# Reading a nanobody interface on a thioesterase family protein

The target is a thioesterase family protein from Periweissella, possibly a single domain of it: MIAIGTQNKLSLTVTLADTAVTFKSGSLPVLATPRLIALCEEAACQLIESTLENQQTTVGTLINVQHLAASPIGQTVTVTCTLIAHKDRKFQFAIEAIDAQQVVAQGYHERVLVDADKFMKKISDK

The starting binder is a nanobody (VHH): DVQLVESGGGLVQPGGSLRLSCAASESISNIYTLAWYRQGPGEQRELVAVILLDGSTFYADSVKGRFTISRDNAKNMVYLLMSNLRPEDTAVYYCNRVTPGPWGQGTQVTVSS

A model of the two together, with the target as the first chain:
Amino acid sequence: MIAIGTQNKLSLTVTLADTAVTFKSGSLPVLATPRLIALCEEAACQLIESTLENQQTTVGTLINVQHLAASPIGQTVTVTCTLIAHKDRKFQFAIEAIDAQQVVAQGYHERVLVDADKFMKKISDK
Amino acid sequence: DVQLVESGGGLVQPGGSLRLSCAASESISNIYTLAWYRQGPGEQRELVAVILLDGSTFYADSVKGRFTISRDNAKNMVYLLMSNLRPEDTAVYYCNRVTPGPWGQGTQVTVSS
């Protein structure tokens, strides 16, 4: 059983592939906001992975993250994801990302548990 | 680092109410997630309530419906209103960020007849 307050951390050292210019989400060679968001989602998925049974997964349904500081190529950014609520099929997380110098992001994320086969079948029948 | 000072604890009878306060040394207007924790005798510290910058709140099941967290960004204060208190709520209560910084001294809450 996963307790409220349980945390997971993931780090990323920024490369050219991770930058806004490469993601086309900006023109500067700094960590792209969407790449940071992907790291946040990955940390959340890992945090709750042990609670999932066969055929279960989660899908992200809300991401609200403030990206407060730029991280240049070579900088390591660490996301901490904290489980703050688990009700029914919904998991809710607090997000914080830091580098060696400062808080670079903070926010909130939601994921919903689904049966993978049923979810994909519903999408395919559209 | 923001310094957080807890106050408002005390001795209260079961079923009673108590309001805890947490004063921050710096502005909390840019701190997205603030929380109350507690540590009972011989127990590990546990997260009991969370409040986000947008006012959304989240609670541990053990306190849901009885505790209310709030924040006043203008006064740099975080509060925990505790109602219908039970002996198992006896603990030292702490406020902190959800990714904790330095812990304060806490404030003792004792629920006993």
């Amino acid at each position: 059983m996963i307790a409220i307050g349980t945390q997971n951390k993931l780090s990323l050292t920024v490369t050219l592939a991770d930058t806004a210019v490469t993601f086309k989400s900006g023109s500067l060679p700094v960590l792209a906001t969407p790449r940071l968001i992907a790291l946040c989602e990955e940390a959340a998925c890992q945090l709750i992975e042990s609670t999932l049974e066969n055929q279960q997964t989660t899908v992200g349904t809300l991401i609200n993250v403030q990206h407060l500081a730029a991280s240049p190529i070579g900088q390591t950014v660490t996301v901490t994801c904290t489980l703050i609520a688990h009700k029914d099929r919904k998991f809710q997380f607090a997000i914080e990302a830091i580098d060696a110098q400062q808080v670079v992001a903070q926010g909130y994320h939601e994921r919903v548990l689904v049966d993978a086969d049923k979810f994909m079948k519903k999408i395919s029948d559209k | 680092d923001v310094q957080l000072v807890e106050s408002g604890g005390g001795l209260v009878q079961p079923g009673g109410s108590l309001r805890l306060s947490c004063a921050a040394s710096e502005s909390i207007s840019n701190i997205y997630t603030l929380a109350w924790y507690r540590q009972g005798p011989g127990e590990q510290r546990e997260l009991v309530a969370v409040i986000l910058l947008d006012g959304s709140t989240f609670y541990a099941d053990s306190v849901k419906g009885r505790f209310t967290i709030s924040r006043d960004n203008a006064k740099n204060m975080v509060y925990l209103l505790m109602s219908n208190l039970r002996p198992e709520d006896t603990a030292v209560y702490y406020c902190n960020r959800v990714t904790p910084g330095p812990w304060g001294q806490g404030t003792q809450v004792t629920v006993s007849s």

The site consists mostly of β-strands. On the target, Thr80, Thr82, Ile84, Ala85, Gln92, Ala94, Glu96 and the stretch from Gln106 to Tyr108 form a surface of mixed polarity, with Ile4, Gly5 and Gln7 alongside. Residues are numbered sequentially along each chain, rather than by an antibody scheme. All structures and binding effects here are computed, and none has been measured in a laboratory.

## Round 1: Y32L and T33A

In the binder's CDR1, Tyr32 lies against target Gln106, Gly107 and Tyr108, while Thr33 rests on target Ala94. The pair of mutations is predicted to stabilize the complex and is carried forward.

Leu32 loses Tyr108 but keeps the other contacts and adds a backbone hydrogen bond to Gln106. Ala33 only grazes Ala94. Elsewhere, binder Ala60 meets target Ile4, and binder Phe58 leaves target Gln92. Smaller side chains may let the loop settle, but neither mutation can be credited alone.

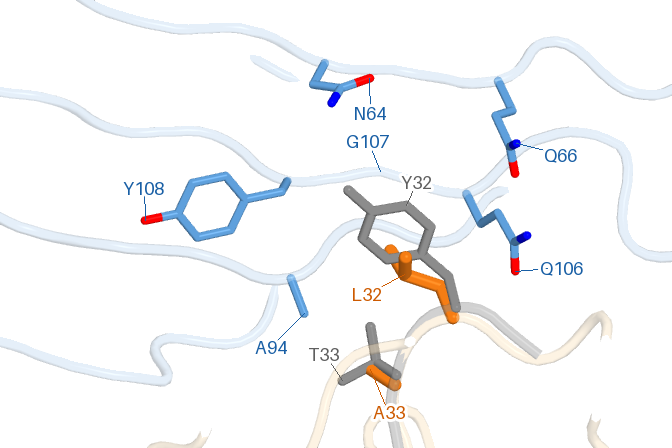
Y32L and T33A near target Ala94, Gln106, Gly107 and Tyr108, with old side chains in gray, new ones in orange and target residues in blue. Dashes in these pictures mark polar contacts in a single prediction; a bond that most other predictions lack is treated as absent in the text.

## Round 2: N30S

Binder Asn30, also in CDR1, makes a backbone hydrogen bond to target Gln106. With serine there, predicted binding is essentially unchanged, and the mutation is not kept. Ser30 makes the same bond, probably because a backbone interaction depends little on the side chain.

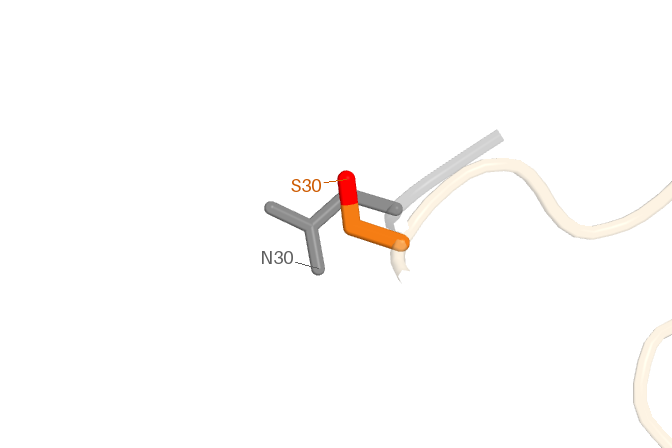
N30S, with no target residue close enough to be drawn.

## Round 3: Y59H and R97Y

Binder Tyr59 in CDR2 hardly reaches target Ile4, whereas Arg97 in CDR3 forms a salt bridge with target Glu96. This variant is expected to be a far weaker binder than the best design so far.

The model cannot place it with confidence. Tyrosine has no positive charge to offer Glu96, which is a likely cause, although His59 may contribute.

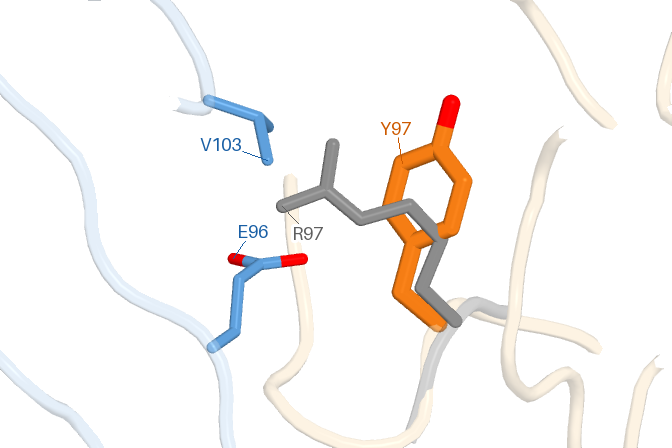
R97Y near target Glu96 and Val103, with the variant laid onto the earlier design's pose.

## Round 4: V98T and P100H

In CDR3, Val98 packs against target Thr82 and Ala94 and hydrogen-bonds through its backbone to target Gln7, which binder Pro100 just brushes. The mutations are predicted to destabilize the complex severely, leaving no reliable binding geometry.

Threonine puts a hydroxyl into a nonpolar contact, and removing proline frees the backbone. Either could unsettle the loop.

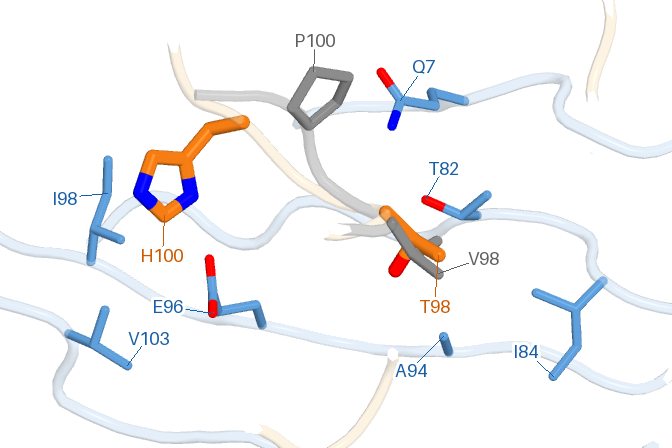
V98T and P100H near target Gln7, Thr82, Ala94 and Glu96.

## Round 5: L32F and F58W

Binder Leu32 contacts target Gln106 and Gly107, and Phe58 in CDR2 covers target Ile84, Ala85 and Tyr108. A much weaker binder is expected from this pair.

Its position on the target is uncertain. Since position 32 has already accommodated tyrosine, the bulkier tryptophan at 58 is the more plausible misfit.

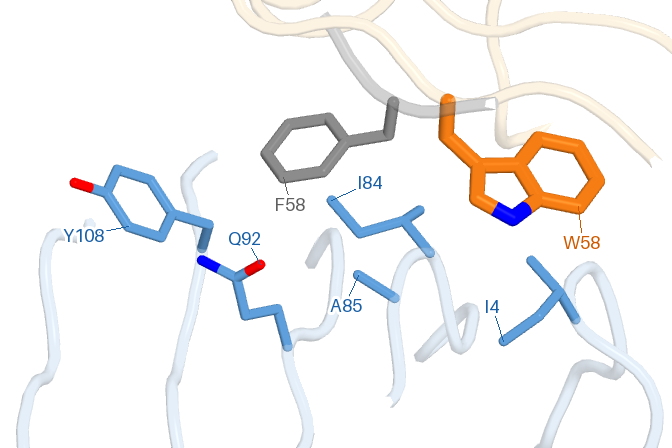
F58W near target Ile84, Ala85, Gln92 and Tyr108.

## Round 6: V50A and L52E

These CDR2 positions make hydrophobic contacts, Val50 with target Ile84 and Leu52 with target Tyr108. Together the mutations are predicted to destabilize the complex greatly.

No dependable pose emerges. Alanine may be too short to reach Ile84, and glutamate would pay a price for shedding water beside an aromatic ring.

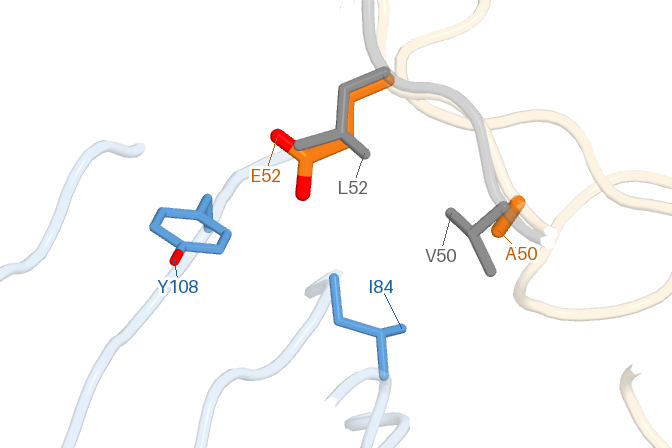
L52E and V50A near target Ile84 and Tyr108, with the variant laid onto the earlier design's pose.

## Round 7: L32N and L52F

Binder Leu32 sits against target Gln106 and Gly107, and binder Leu52 against neighboring Tyr108. Replacing both is expected to give a far weaker binder, with no well-defined placement.

Asparagine offers less nonpolar surface, while phenylalanine stays hydrophobic but swaps a branched side chain for a larger, rigid ring. Shape may matter here as well as polarity.

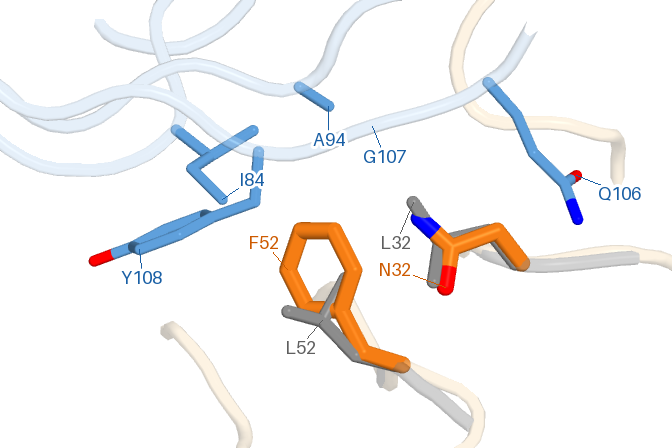
L32N and L52F near target Gln106, Gly107 and Tyr108, with the variant laid onto the earlier design's pose.

## Round 8: L52Y and F58L

Binder Leu52 and Phe58 both touch target Tyr108, and Phe58 extends over Ile84 and Ala85. The predicted result is a strongly destabilized complex.

The variant has no trustworthy pose. In effect, the ring and the leucine have traded places, which suggests that similar overall chemistry is insufficient when the bulk sits elsewhere.

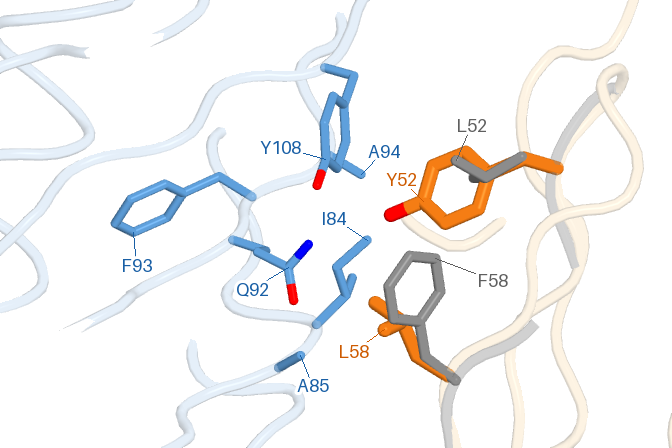
F58L and L52Y near target Ile84, Ala85, Gln92 and Tyr108, with the variant laid onto the earlier design's pose.

## Round 9: V50K and R97N

Binder Val50 rests on target Ile84, and binder Arg97 pairs with target Glu96. With both changed, the nanobody is expected to bind far more weakly and cannot be positioned reliably.

Lysine brings a long, charged side chain to a hydrophobic contact, and neutral asparagine cannot form the salt bridge. Either could account for the loss.

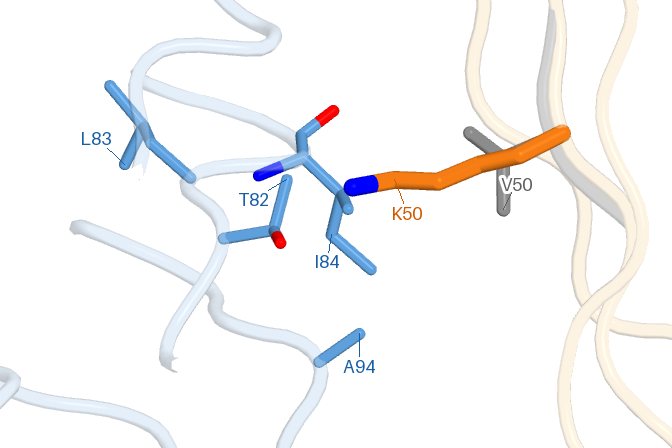
V50K near target Thr82, Leu83, Ile84 and Ala94, with the variant laid onto the earlier design's pose.

## Round 10: N30S and V50T

Binder Asn30 bonds through its backbone to target Gln106, and binder Val50 contacts target Ile84. This combination is predicted to stabilize the complex and becomes the best design so far.

Ser30 and Thr50 retain those interactions. Binder Phe58 regains target Gln92, while binder Ala60 leaves target Ile4. Because N30S alone was neutral, the gain points to V50T, by itself or in concert with Ser30. Threonine preserves valine's branched shape, unlike alanine or lysine, but the contacts do not reveal why its hydroxyl would help.

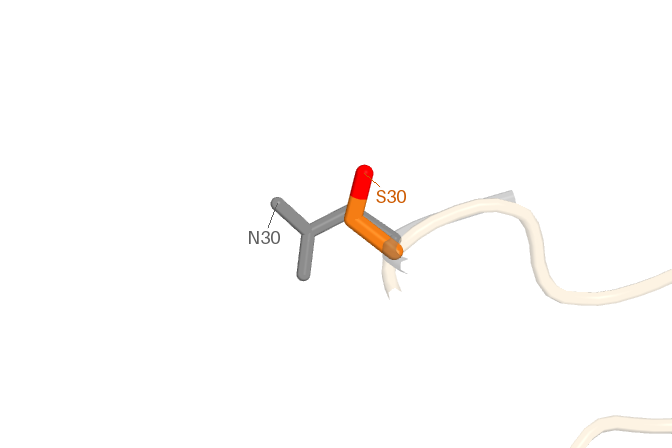
N30S, with no target residue near enough to appear.

## Round 11: F58D and P100L

Binder Phe58 now spans target Ile84, Ala85, Gln92 and Tyr108, while binder Pro100 lies at the fringe of target Gln7. These mutations are predicted to destabilize the complex sharply.

No convincing arrangement is found. Aspartate replaces a broad nonpolar face with a small charged group, a likely poor match for this patch. Losing proline's rigidity may add to the cost.

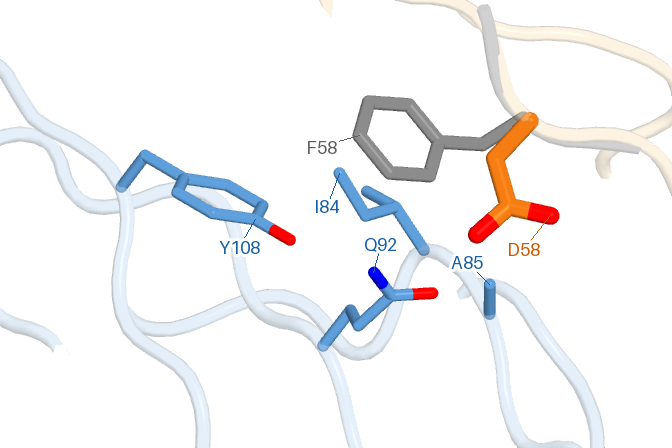
F58D near target Ile84, Ala85, Gln92 and Tyr108, with the variant laid onto the earlier design's pose.

## Round 12: L52Q and F58Y

Binder Leu52 leans on target Tyr108, at the edge of the patch covered by Phe58. The variant is expected to be a much weaker binder, and its pose is unresolved.

Both mutations add polar groups to largely nonpolar contacts. Tyrosine differs from phenylalanine only by a hydroxyl, but with Gln52 present we cannot tell whether that alone is tolerated.

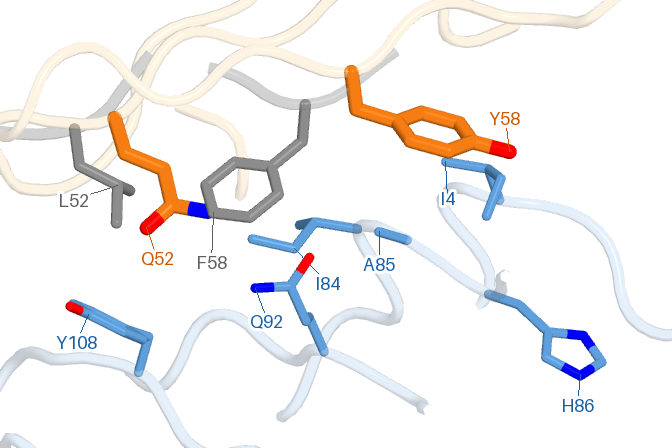
F58Y and L52Q near target Ile84, Ala85, Gln92 and Tyr108.

## Round 13: I31S and A33V

In CDR1, Ile31 makes only slight contact with target Gln106, as does Ala33 with target Ala94. The predicted effect of the pair is a large destabilization.

Ser31 and Val33 remain marginal contacts, with Val33 also grazing Gln106. Binder Leu32 loses target Gly107, Phe58 loses target Ala85, and Thr99 trades packing on target Glu96 for a hydrogen bond. These scattered changes suggest that position 31, position 33 or both help set how the loops sit.

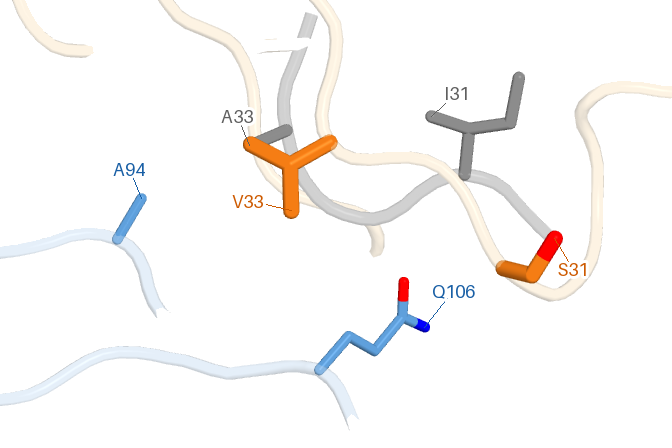
A33V and I31S near target Ala94 and Gln106.

## Round 14: L32R and F58V

Binder Leu32 meets target Gln106 and Gly107, and binder Phe58 covers the patch around target Ile84. A far weaker binder is expected, and the model settles on no credible pose.

Valine is probably too small to span the surface that the ring covers. Arginine also introduces a charge where uncharged side chains have served.

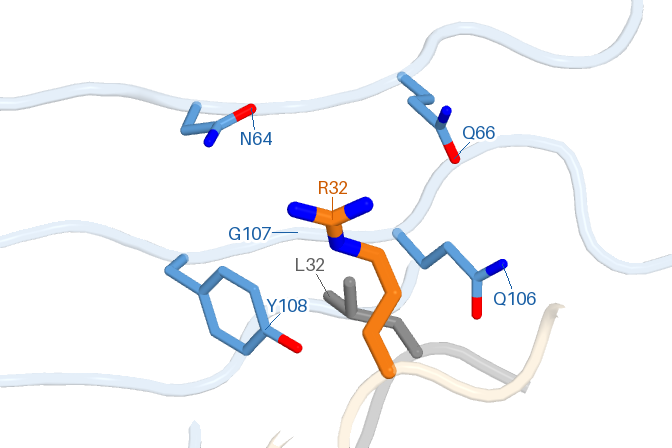
L32R near target Gln106, Gly107 and Tyr108.

## Round 15: L32Y

Binder Leu32 packs against target Gln106 and Gly107, with a backbone hydrogen bond to Gln106. Restoring the original tyrosine is predicted to stabilize the complex, and the mutation is kept.

Tyr32 packs on the same residues, although neither it nor Ser30 now bonds to Gln106. A flat ring may fit well over glycine, which has no side chain to obstruct it. This hints that T33A supplied the gain in round 1, though the background has since changed, and it strengthens the suspicion against Trp58 in round 5.

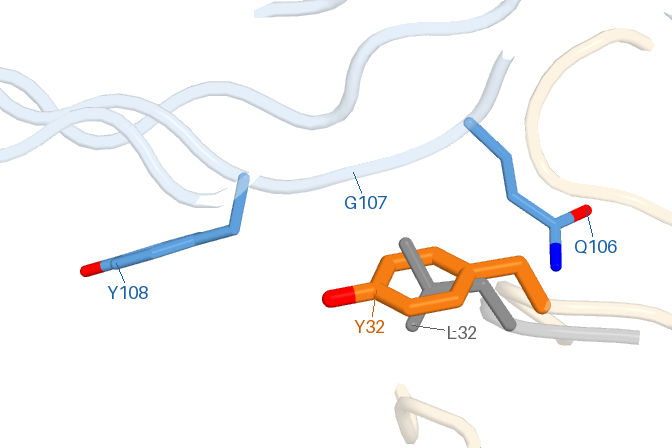
L32Y near target Gln106, Gly107 and Tyr108.

## Round 16: F58N and R97A

Binder Phe58 contacts target Ile84, Ala85, Gln92 and Tyr108, and binder Arg97 bridges to target Glu96. Changing both is predicted to destabilize the complex heavily.

The nanobody shifts on the target. Asn58 touches Ala85 and hydrogen-bonds to the backbone of target His86, while Ala97 makes no lasting contact. Binder Thr50 gains a hydrogen bond to the Ile84 backbone, but Tyr32 loses Gln106 and Gly107, and framework Leu47 loses Ile84. The new bonds apparently cannot repay the lost packing and salt bridge.

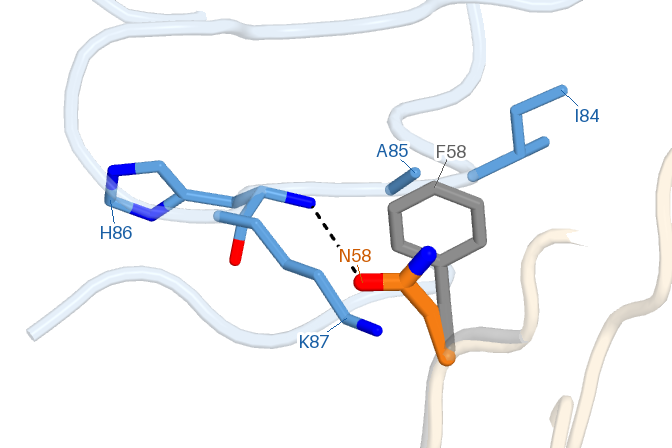
F58N near target Ile84, Ala85, His86 and Lys87, with the old binder laid onto the new pose.

## What the predictions favor on this target

The best design overall comes from round 15 and differs from the start by N30S, T33A and V50T. It is expected to be a far stronger binder than the starting nanobody, and its interface is modelled with confidence.

Its sequence is: DVQLVESGGGLVQPGGSLRLSCAASESISSIYALAWYRQGPGEQRELVATILLDGSTFYADSVKGRFTISRDNAKNMVYLLMSNLRPEDTAVYYCNRVTPGPWGQGTQVTVSS

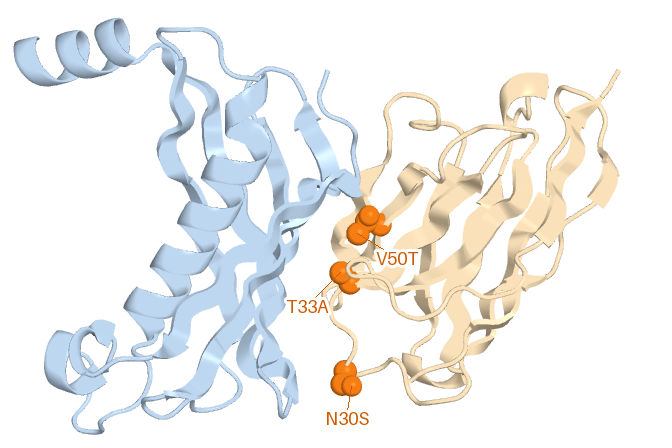
The whole final complex, with the target pale blue, the binder pale orange and side chains that differ from the start as orange spheres.

The predictions favor close-fitting, uncharged side chains around target Ile84 and Tyr108. Binder Phe58 spreads its ring across this patch, Leu52 meets Tyr108, and the compact, branched Thr50 joins Leu47 on Ile84. Leu47 also covers target Ile4 and Gly5.

In CDR1, tyrosine is preferred to leucine at position 32, over target Gln106 and Gly107, and a small alanine appears to suit position 33. In CDR3, the favored arrangement keeps positively charged Arg97 opposite target Glu96, nonpolar Val98 on target Thr82 with its backbone bonded to Gln7, and Thr99 against target Thr80 and Glu96.

The predictions argue against removing the charge at 97, adding charge to the hydrophobic contacts, reshaping Leu52 or Phe58, and assuming that lightly contacting residues such as Ile31 and Pro100 are free to change. Each of these warnings rests on paired mutations, so the cost of any single substitution remains uncertain.